Nanobody edits against a DUF386 domain protein

The binder covers a mixed surface on a DUF386 domain-containing protein from Oceanispirochaeta: two adjacent glutamates in a helix, the loops around them, and a few strand residues, one of them a phenylalanine. The binder is a 121-residue nanobody (VHH). Every structure and outcome here is a computed prediction, judged at the interface, and none is a measurement.

Target sequence: MILDTMAQAARYEAIHPRFKAAFDFIRNTDLSAIEVGRYEIDGTDVFALVQSYPSKAIEEKVFEAHKNYIDIQYIIEGVEMMGYTLPEKLTVQTPYNPEKDCEFYDHAEMTECIVESGTYAIFFPEDPHKPGCTVSGKAASNVKKLVLKIKL

Starting nanobody: EVQLVESGGGLVQAGGSLRLSCAASGRILDDYLMGWFRQAPGKERTFVARISWRTGSAYYADSVKGRFTISRDNAKNTVYLQMNSLKPEDTAIYYCAAQPLSYRGNERDYWGQGTQVTVSS

The two are predicted to dock like this:
């Protein structure tokens, strides 16, 4: 997994050609004005989901992973904690659904990654993550988030 | 549309037991978590327990682990919370909730009206 800012985004464009299209969406879109919804960037190969929600307690959330897409989760407004752990530490809670490209897991000990406005995390298929969590010791945050999906 | 109705609350002495029920009207989807939350007077609503509707996998807050058991009956469209060894600090309004595993668009949480549990010393 990667936690970084847009200043460093160009280095990750060497990983796969589709990363540039995803980061260009961030560069070229007025994210403060964008509405919640789904946006095609390159058909189903690159698309964006804009979400808005209050963060939730860690105990309410589950770990998730994807098999066919890489996630770039960019925080537009607010702050959330995204839990990260190695896949071998997890127990499957809900088996993989190919229609939704998701598998879900029970809680385990994790690294807590605080992701603030203007920062992003990159989660590859081997990176199970627990997004949308309230930062420990803080009140719930109203979060506006961009989730870029990059097909492998 | 899902509506959730809690029952089984009441007054009980410390050390006692209660069983809460949450009846759902409408179909609960397999990719939902069913849960119990509680809100003490003047405090925020807090997590108690959750159960996967599909698999029955359960998870508990530390404060209730070993004392409370969540279960579900898919045929009756009902979730239960068995509360044993009750303490005065368990006094709260208990809410049933249905929460999707992920929010992809129009998925939303469903909440019951709550049921009061009062534990006297």
């Amino acid at each position: 997994m990667i936690l970084d800012t847009m200043a460093q985004a160009a280095r990750y464009e060497a990983i796969h050609p589709r990363f540039k299209a995803a980061f260009d969406f961030i560069r070229n879109t007025d994210l403060s004005a964008i509405e919640v919804g789904r946006y095609e960037i390159d058909g189903t190969d690159v698309f964006a989901l804009v979400q808005s929600y209050p963060s939730k307690a860690i105990e309410e959330k589950v770990f998730e992973a994807h098999k066919n897409y890489i996630d770039i989760q960019y925080i537009i407004e607010g702050v959330e904690m995204m839990g990260y752990t190695l896949p071998e530490k997890l127990t499957v809670q809900t088996p993989y659904n190919p229609e939704k490209d998701c598998e879900f897991y029970d809680h385990a000990e994790m690294t807590e990654c605080i992701v603030e406005s203007g920062t992003y995390a990159i989660f590859f298929p081997e990176d199970p993550h627990k997004p949308g969590c309230t930062v420990s010791g803080k009140a719930a945050s109203n979060v506006k988030k961009l989730v870029l999906k990059i097909k492998l | 549309e899902v509506q959730l109705v809690e029952s089984g609350g009441g007054l009980v002495q410390a050390g006692g037991s209660l069983r809460l029920s949450c009846a759902a009207s409408g179909r609960i989807l397999d990719d939902y978590l069913m849960g119990w939350f509680r809100q003490a007077p003047g405090k925020e609503r807090t997590f108690v327990a959750r159960i996967s509707w599909r698999t029955g996998s359960a998870y508990y807050a530390d404060s209730v682990k070993g004392r409370f058991t969540i279960s579900r009956d898919n045929a009756k469209n009902t979730v239960y919370l068995q509360m044993n060894s009750l303490k005065p600090e368990d006094t709260a309004i208990y809410y049933c909730a249905a929460q999707p595993l992920s929010y992809r668009g129009n998925e939303r949480d469903y909440w019951g009206q709550g049921t009061q549990v009062t534990v006297s010393s």

Residues are numbered sequentially along each chain, with no antibody numbering scheme. Edits are always in the binder. Each mutant is built on and compared with the incumbent, the best design so far, which at first is the starting nanobody.

1. S57->D and L101->W. In CDR2, S57 hydrogen-bonds to target D106, while L101 in CDR3 rests against target T94 and F104. Computed binding goes down sharply, and both edits are dropped. The model cannot place the mutant with confidence, so its contacts are unknown. An aspartate may repel target D106 and a tryptophan may be too bulky, but the two effects cannot be separated.

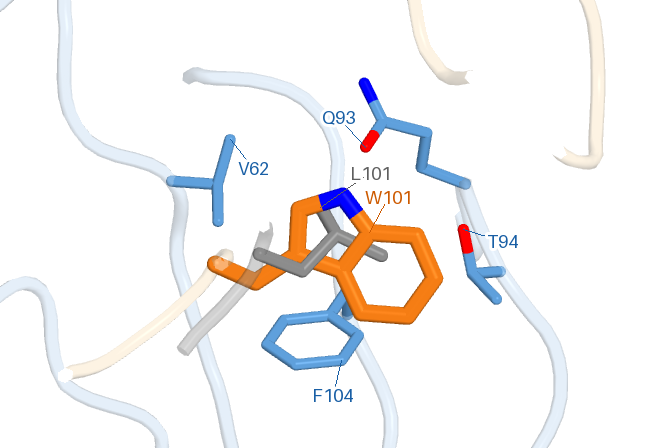
L101->W near target V62, Q93, T94 and F104, with the old side chain gray, the new one orange and target residues blue. The close-ups each come from a single predicted structure, whose polar contacts are dashed; some don't hold up in repeat predictions, and the text doesn't count them.

2. R54->E and Q99->G. R54 in CDR2 lies against target P95, and Q99 in CDR3 hydrogen-bonds to target E60. The predicted effect is strongly negative, with no reliable binding geometry found. One edit reverses a charge, while the other removes a side chain and may loosen CDR3. Either could be responsible, and neither is kept.

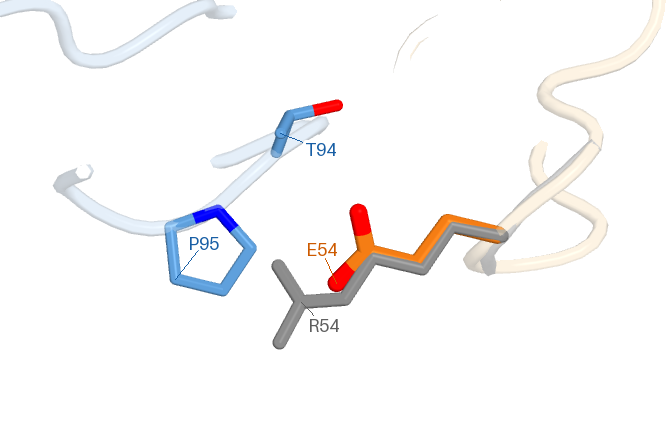
R54->E, overlaid on the incumbent's pose, beside target T94 and P95.

3. Q99->W. This time the glutamine bonded to target E60 is replaced alone. The mutant outperforms in silico and becomes the incumbent. W99 lies against E60 and hydrogen-bonds to its backbone, although binder Y103 loses its hydrogen bond to target K56. The indole probably suits this site because it combines a broad packing face with a hydrogen-bond donor.

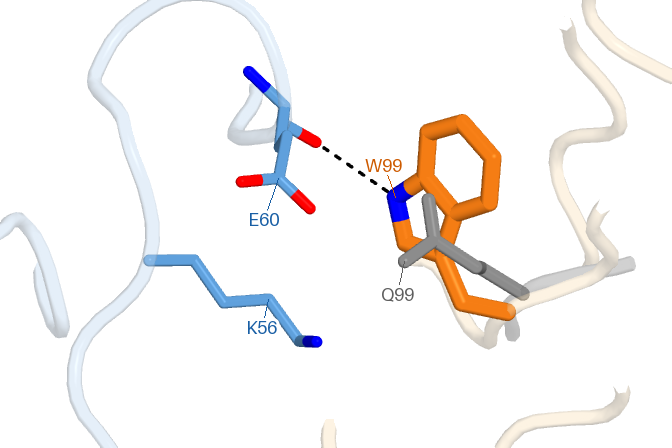
Q99->W with target K56 and E60.

4. R50->H and W99->Y. R50 in CDR2 hydrogen-bonds to the backbone of target E59 and K61, and W99 holds target E60. By the model, this mutant is much less likely to bind, so the incumbent stays. H50 only grazes target E59, V62 and Q93. Y99 still lies against E60 but makes no backbone bond, and binder S57 lets go of target D106. Losing several hydrogen bonds at once is a plausible cause, though the cost of each edit is unknown.

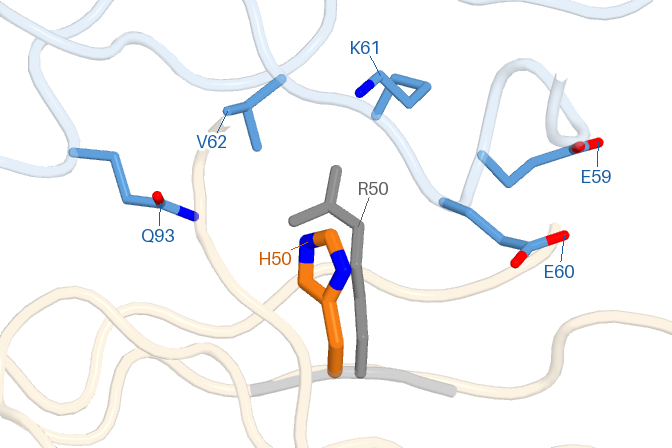
R50->H among target E59, E60, K61, V62 and Q93.

5. R108->K. This CDR3 arginine has no lasting contact with the target. Computed binding is essentially unchanged, and R108 stays. The lysine makes no steady contact either, as expected for a swap that keeps the charge and lies off the interface.

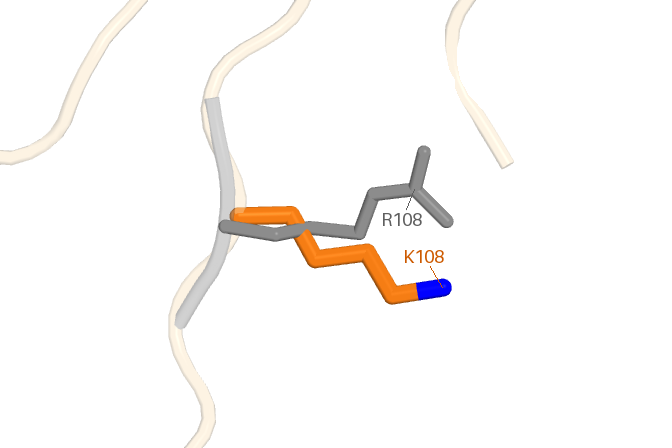
R108->K, with no target residue near enough to draw.

6. Y59->L and L101->I. Binder Y59 in CDR2 lies against target E59 and H107, and L101 now touches target V62, T94 and F104. The pair ranks far worse in the prediction and is discarded. L59 keeps both neighbors, I101 loses T94, and binder Y103 loses its backbone hydrogen bond to target Q51. Both new side chains remain hydrophobic, so shape or the missing tyrosine hydroxyl may matter, but this mutant cannot say which edit is at fault.

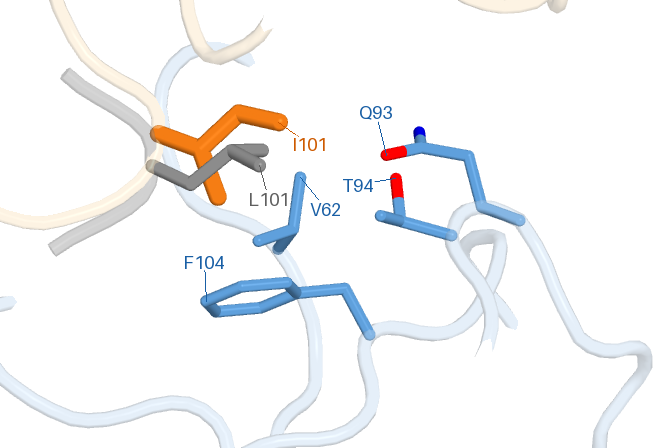
L101->I near target V62, Q93, T94 and F104.

7. S102->L. The small CDR3 serine sits against target F104. The predicted effect is negative, and the serine is retained. L102 touches the same ring and gains no other partner. Leucine beside phenylalanine looks reasonable, and the contacts do not explain the decline.

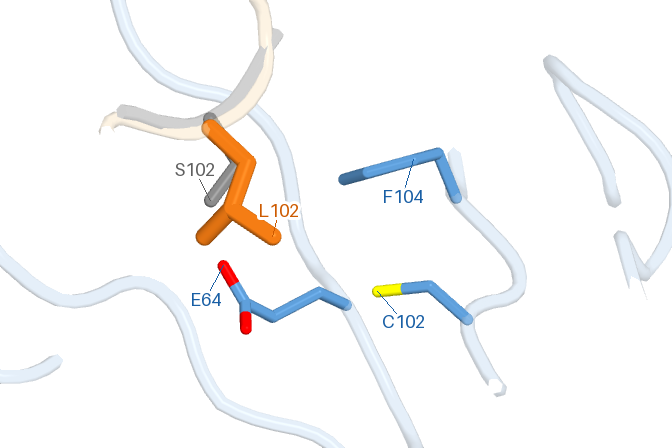
S102->L beside target E64, C102 and F104.

8. Y59->R. The tyrosine spanning target E59 and H107 is the only residue changed. The mutant underperforms badly in silico and is set aside. R59 touches H107 but forms no salt bridge with target E59, and binder R50 loses its bond to the E59 backbone. The flat ring seems to provide support that a flexible, charged chain cannot, even with an acid nearby.

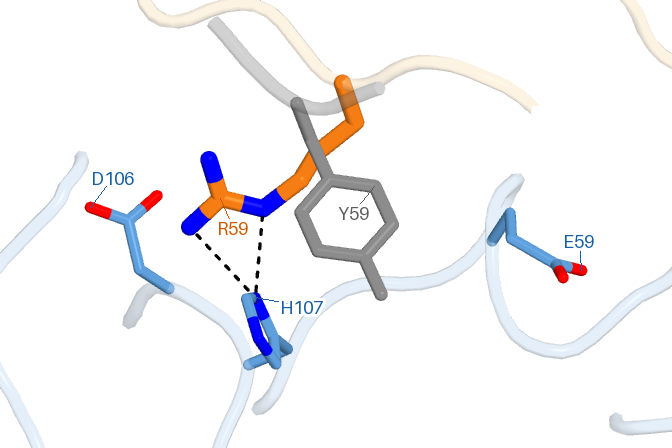
Y59->R with target E59, D106 and H107.

9. S52->T and Y103->S. S52 in CDR2 only brushes target Q93 and T94. Y103 in CDR3 leans on target K56 and bonds to target Q51 through its backbone. Computed binding goes up, and both edits pass into the new incumbent. T52 packs against Q93 and hydrogen-bonds to it, while S103 trades the tyrosine's contacts for a hydrogen bond to target K61. Threonine's extra methyl may fill a gap, and the smaller serine may let CDR3 settle differently. Neither edit can be credited alone.

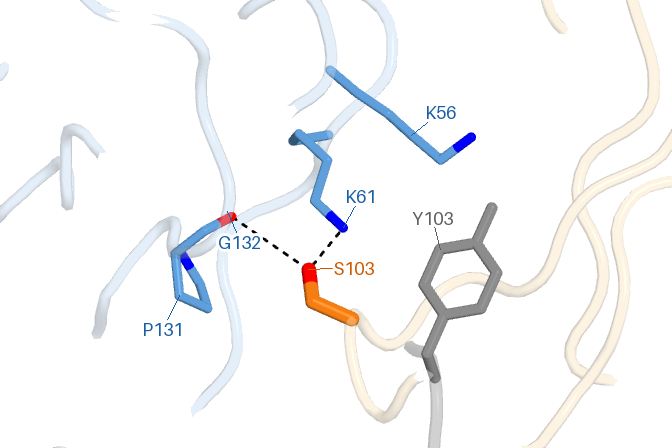
Y103->S among target K56, K61, P131 and G132.

10. D109->S. This CDR3 aspartate forms a salt bridge with target K56. The model rates the mutant less likely to bind, so D109 remains. S109 has no steady partner on the target. It is probably too short, and without a charge, to engage the lysine.

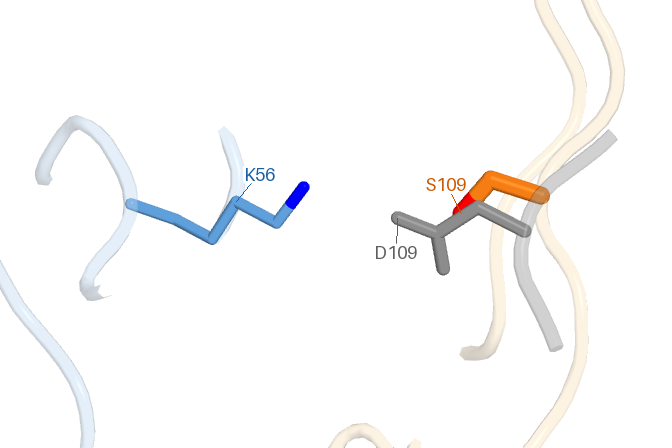
D109->S and target K56.

11. L101->I. In the current incumbent, the leucine touches target V62 and F104. The mutant ranks about level in the prediction, and L101 stays. I101 keeps both contacts, while binder T55 gains one with target T94 and binder S103 gains one with target Y53. An aliphatic side chain of the same size appears to serve equally well. That points toward Y59->L as the trouble in mutant 6, although the background has since changed.

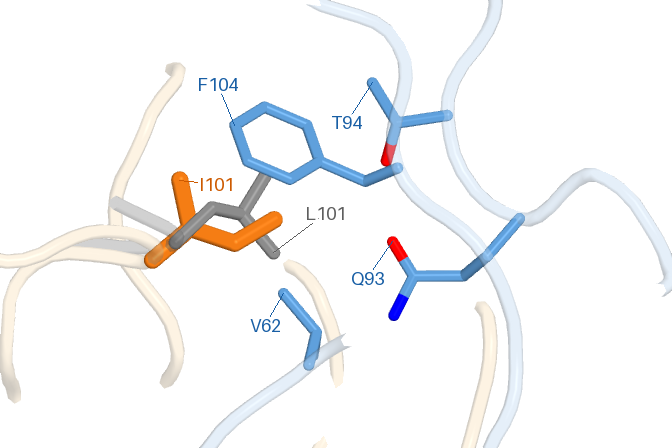
L101->I on its own, near target V62, Q93, T94 and F104.

12. R104->V. Binder R104 in CDR3 now makes only glancing contact with target Q51 and K100. The predicted effect is neutral, and the edit is not adopted. V104 just reaches target L49, Q51 and E64, and binder S103 gains a hydrogen bond to E64. The arginine seems to contribute little, and the valine adds little in its place.

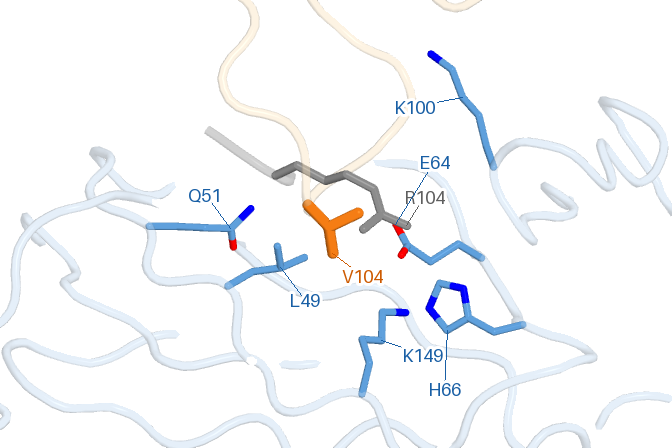
R104->V among target L49, Q51, E64, H66, K100 and K149.

13. S57->G. The serine lies against target Q93 and hydrogen-bonds to target D106. Computed binding holds steady, leaving the incumbent as it is. G57 loses the bond and keeps only faint contact with Q93. The bond to D106 thus looks dispensable, perhaps because water can satisfy these polar groups about as well.

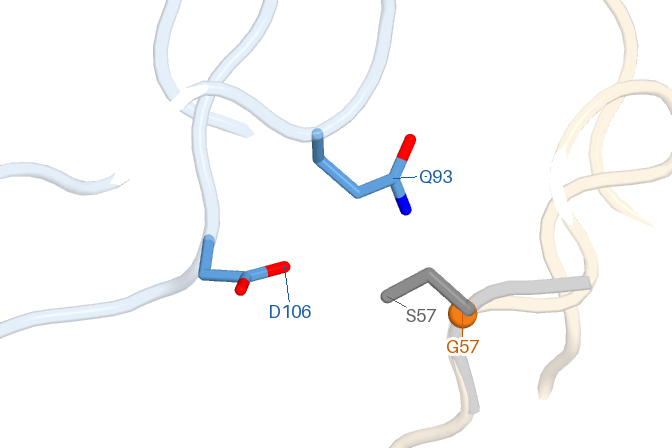
S57->G with target Q93 and D106.

14. R104->E. The arginine that skims target Q51 and K100 is exchanged for the opposite charge. This mutant is more likely to bind, by the model, and takes over as the incumbent. E104 forms a salt bridge with target K149, hydrogen-bonds to target H66, bonds through its backbone to Q51, and packs against target L49 and K149. Binder S103 also gains side-chain and backbone bonds to target E64, and binder R50 comes to rest on target E60. The acid lies close to target E64 and D71, but its new partners apparently outweigh that repulsion. Since valine makes no difference here, the gain probably comes from adding the carboxylate more than from removing the arginine.

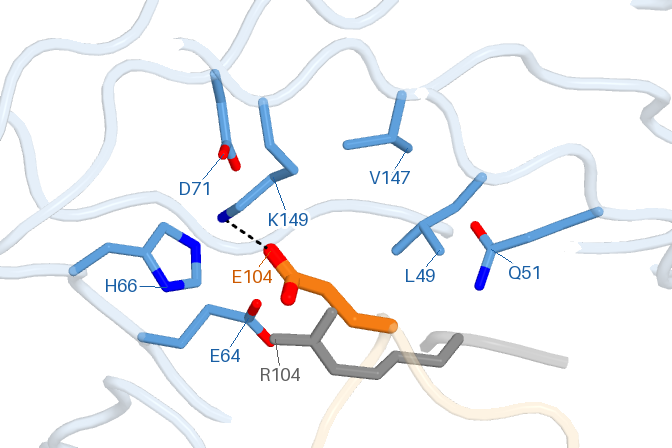
R104->E among target L49, Q51, E64, H66, D71 and K149.

15. L101->F. The leucine sits among target V62, T94 and F104. The mutant ranks worse in the prediction and is not carried forward. F101 keeps V62 and F104 but loses T94. In CDR2, R50 loses its contact with target E60 and its bond to the target K61 backbone, and T52 loses its bond to target Q93. The larger, rigid ring may shift the binder enough to weaken these contacts.

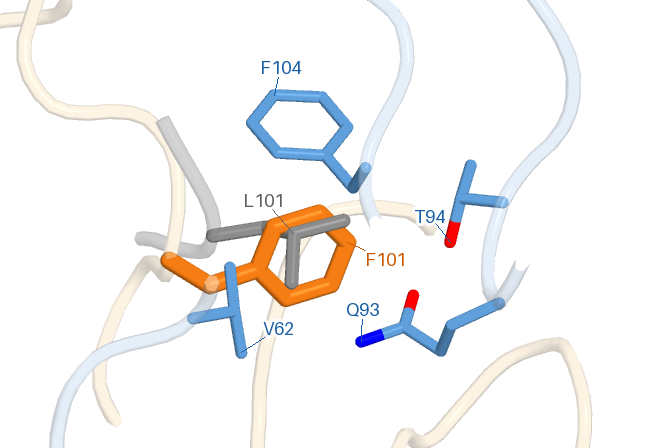
L101->F near target V62, Q93, T94 and F104.

16. S57->G and D109->Y. S57 contacts target Q93 and D106, and D109 pairs with target K56. In silico the mutant performs on a par with the incumbent, which stays. G57 again only grazes Q93, while Y109 lies against K56 and hydrogen-bonds to target E60. Binder T55 gains a bond to Q93, but binder R50 loses contact with E60 and comes near the like charge of target K130. As S57->G alone is neutral in mutant 13, tyrosine's contacts may make up for the lost salt bridge in a way serine cannot.

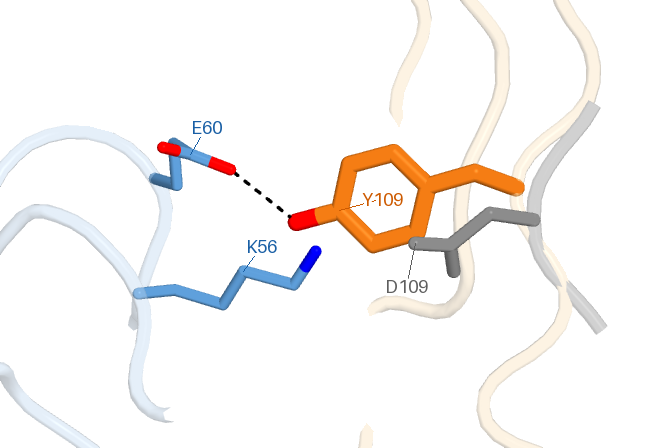
D109->Y with target K56 and E60.

17. Y59->Q. The edit replaces the ring lying against target E59 and H107 with an amide. Computed binding goes down, and the tyrosine is kept. Q59 touches target E59 but not H107, and binder R50 loses its E60 contact and its bond to the K61 backbone. Together with the arginine result, this suggests that the ring both covers the target and helps position R50.

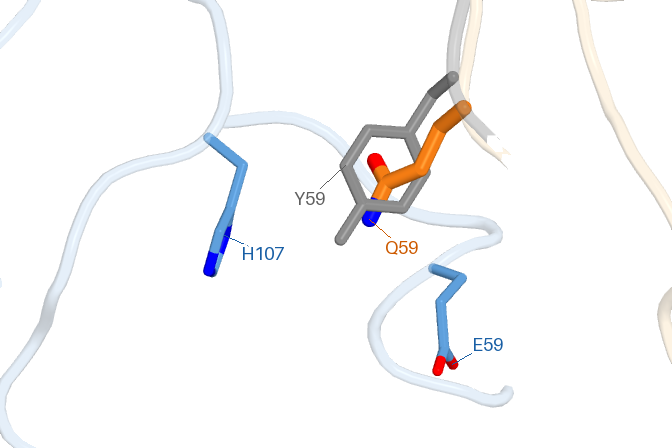
Y59->Q with target E59 and H107.

18. L101->Y. The leucine touching target V62, T94 and F104 gives way to a polar aromatic. The predicted effect is large and negative, so the incumbent stands. Y101 keeps all three neighbors and even adds a hydrogen bond to T94, yet binder R50 again loses its hold on target E60 and K61. As with phenylalanine, the ring probably costs more elsewhere than it gains locally, though the contacts do not explain why tyrosine fares worse.

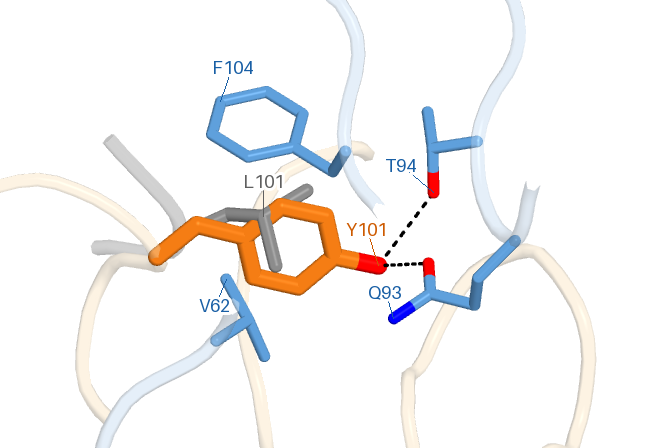
L101->Y near target V62, Q93, T94 and F104.

The best design overall is mutant 14, carrying S52->T, Q99->W, Y103->S and R104->E. Its predicted binding ranks far better than that of the starting nanobody, and the model is confident in its interface.

Final nanobody: EVQLVESGGGLVQAGGSLRLSCAASGRILDDYLMGWFRQAPGKERTFVARITWRTGSAYYADSVKGRFTISRDNAKNTVYLQMNSLKPEDTAIYYCAAWPLSSEGNERDYWGQGTQVTVSS

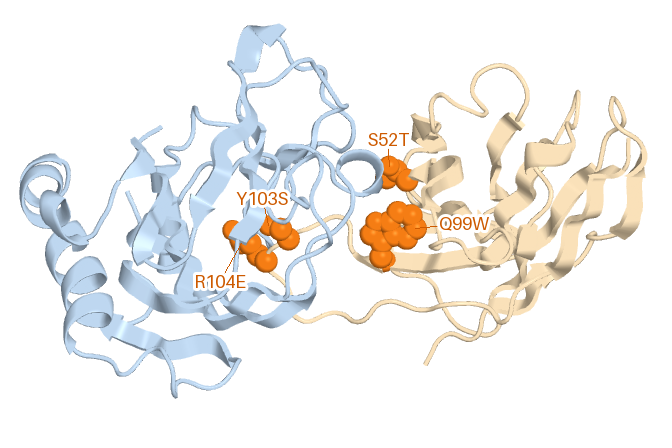
The whole final complex, with the target pale blue, the binder pale orange and the side chains that differ from the start as orange spheres.

Around target E59, E60 and K61, the predictions favor broad side chains and hydrogen bonds to the target backbone: tryptophan at binder position 99, tyrosine at 59 and arginine at 50, though R50 is never changed alone. Framework F37 and F47 also cover these glutamates, and binder D31 pairs with target K100, but all three are untested.

At target V62, T94 and F104, the predictions favor leucine or isoleucine at binder position 101, with serine over leucine at 102. They favor glutamate at binder position 104 to meet target K149 and H66. T52 against target Q93 and S103 against target Q51 and E64 are favored as a pair. Target K56 appears to need a partner at binder position 109, either aspartate or possibly tyrosine. Binder position 57 tolerates glycine, and 108 tolerates lysine.

The changes to avoid, by these predictions, are aromatic rings at binder position 101, loss of the ring at 59, and leaving target K56 unpaired. Edits that loosen binder R50 from the target backbone repeatedly rank worse, even when they add a local hydrogen bond.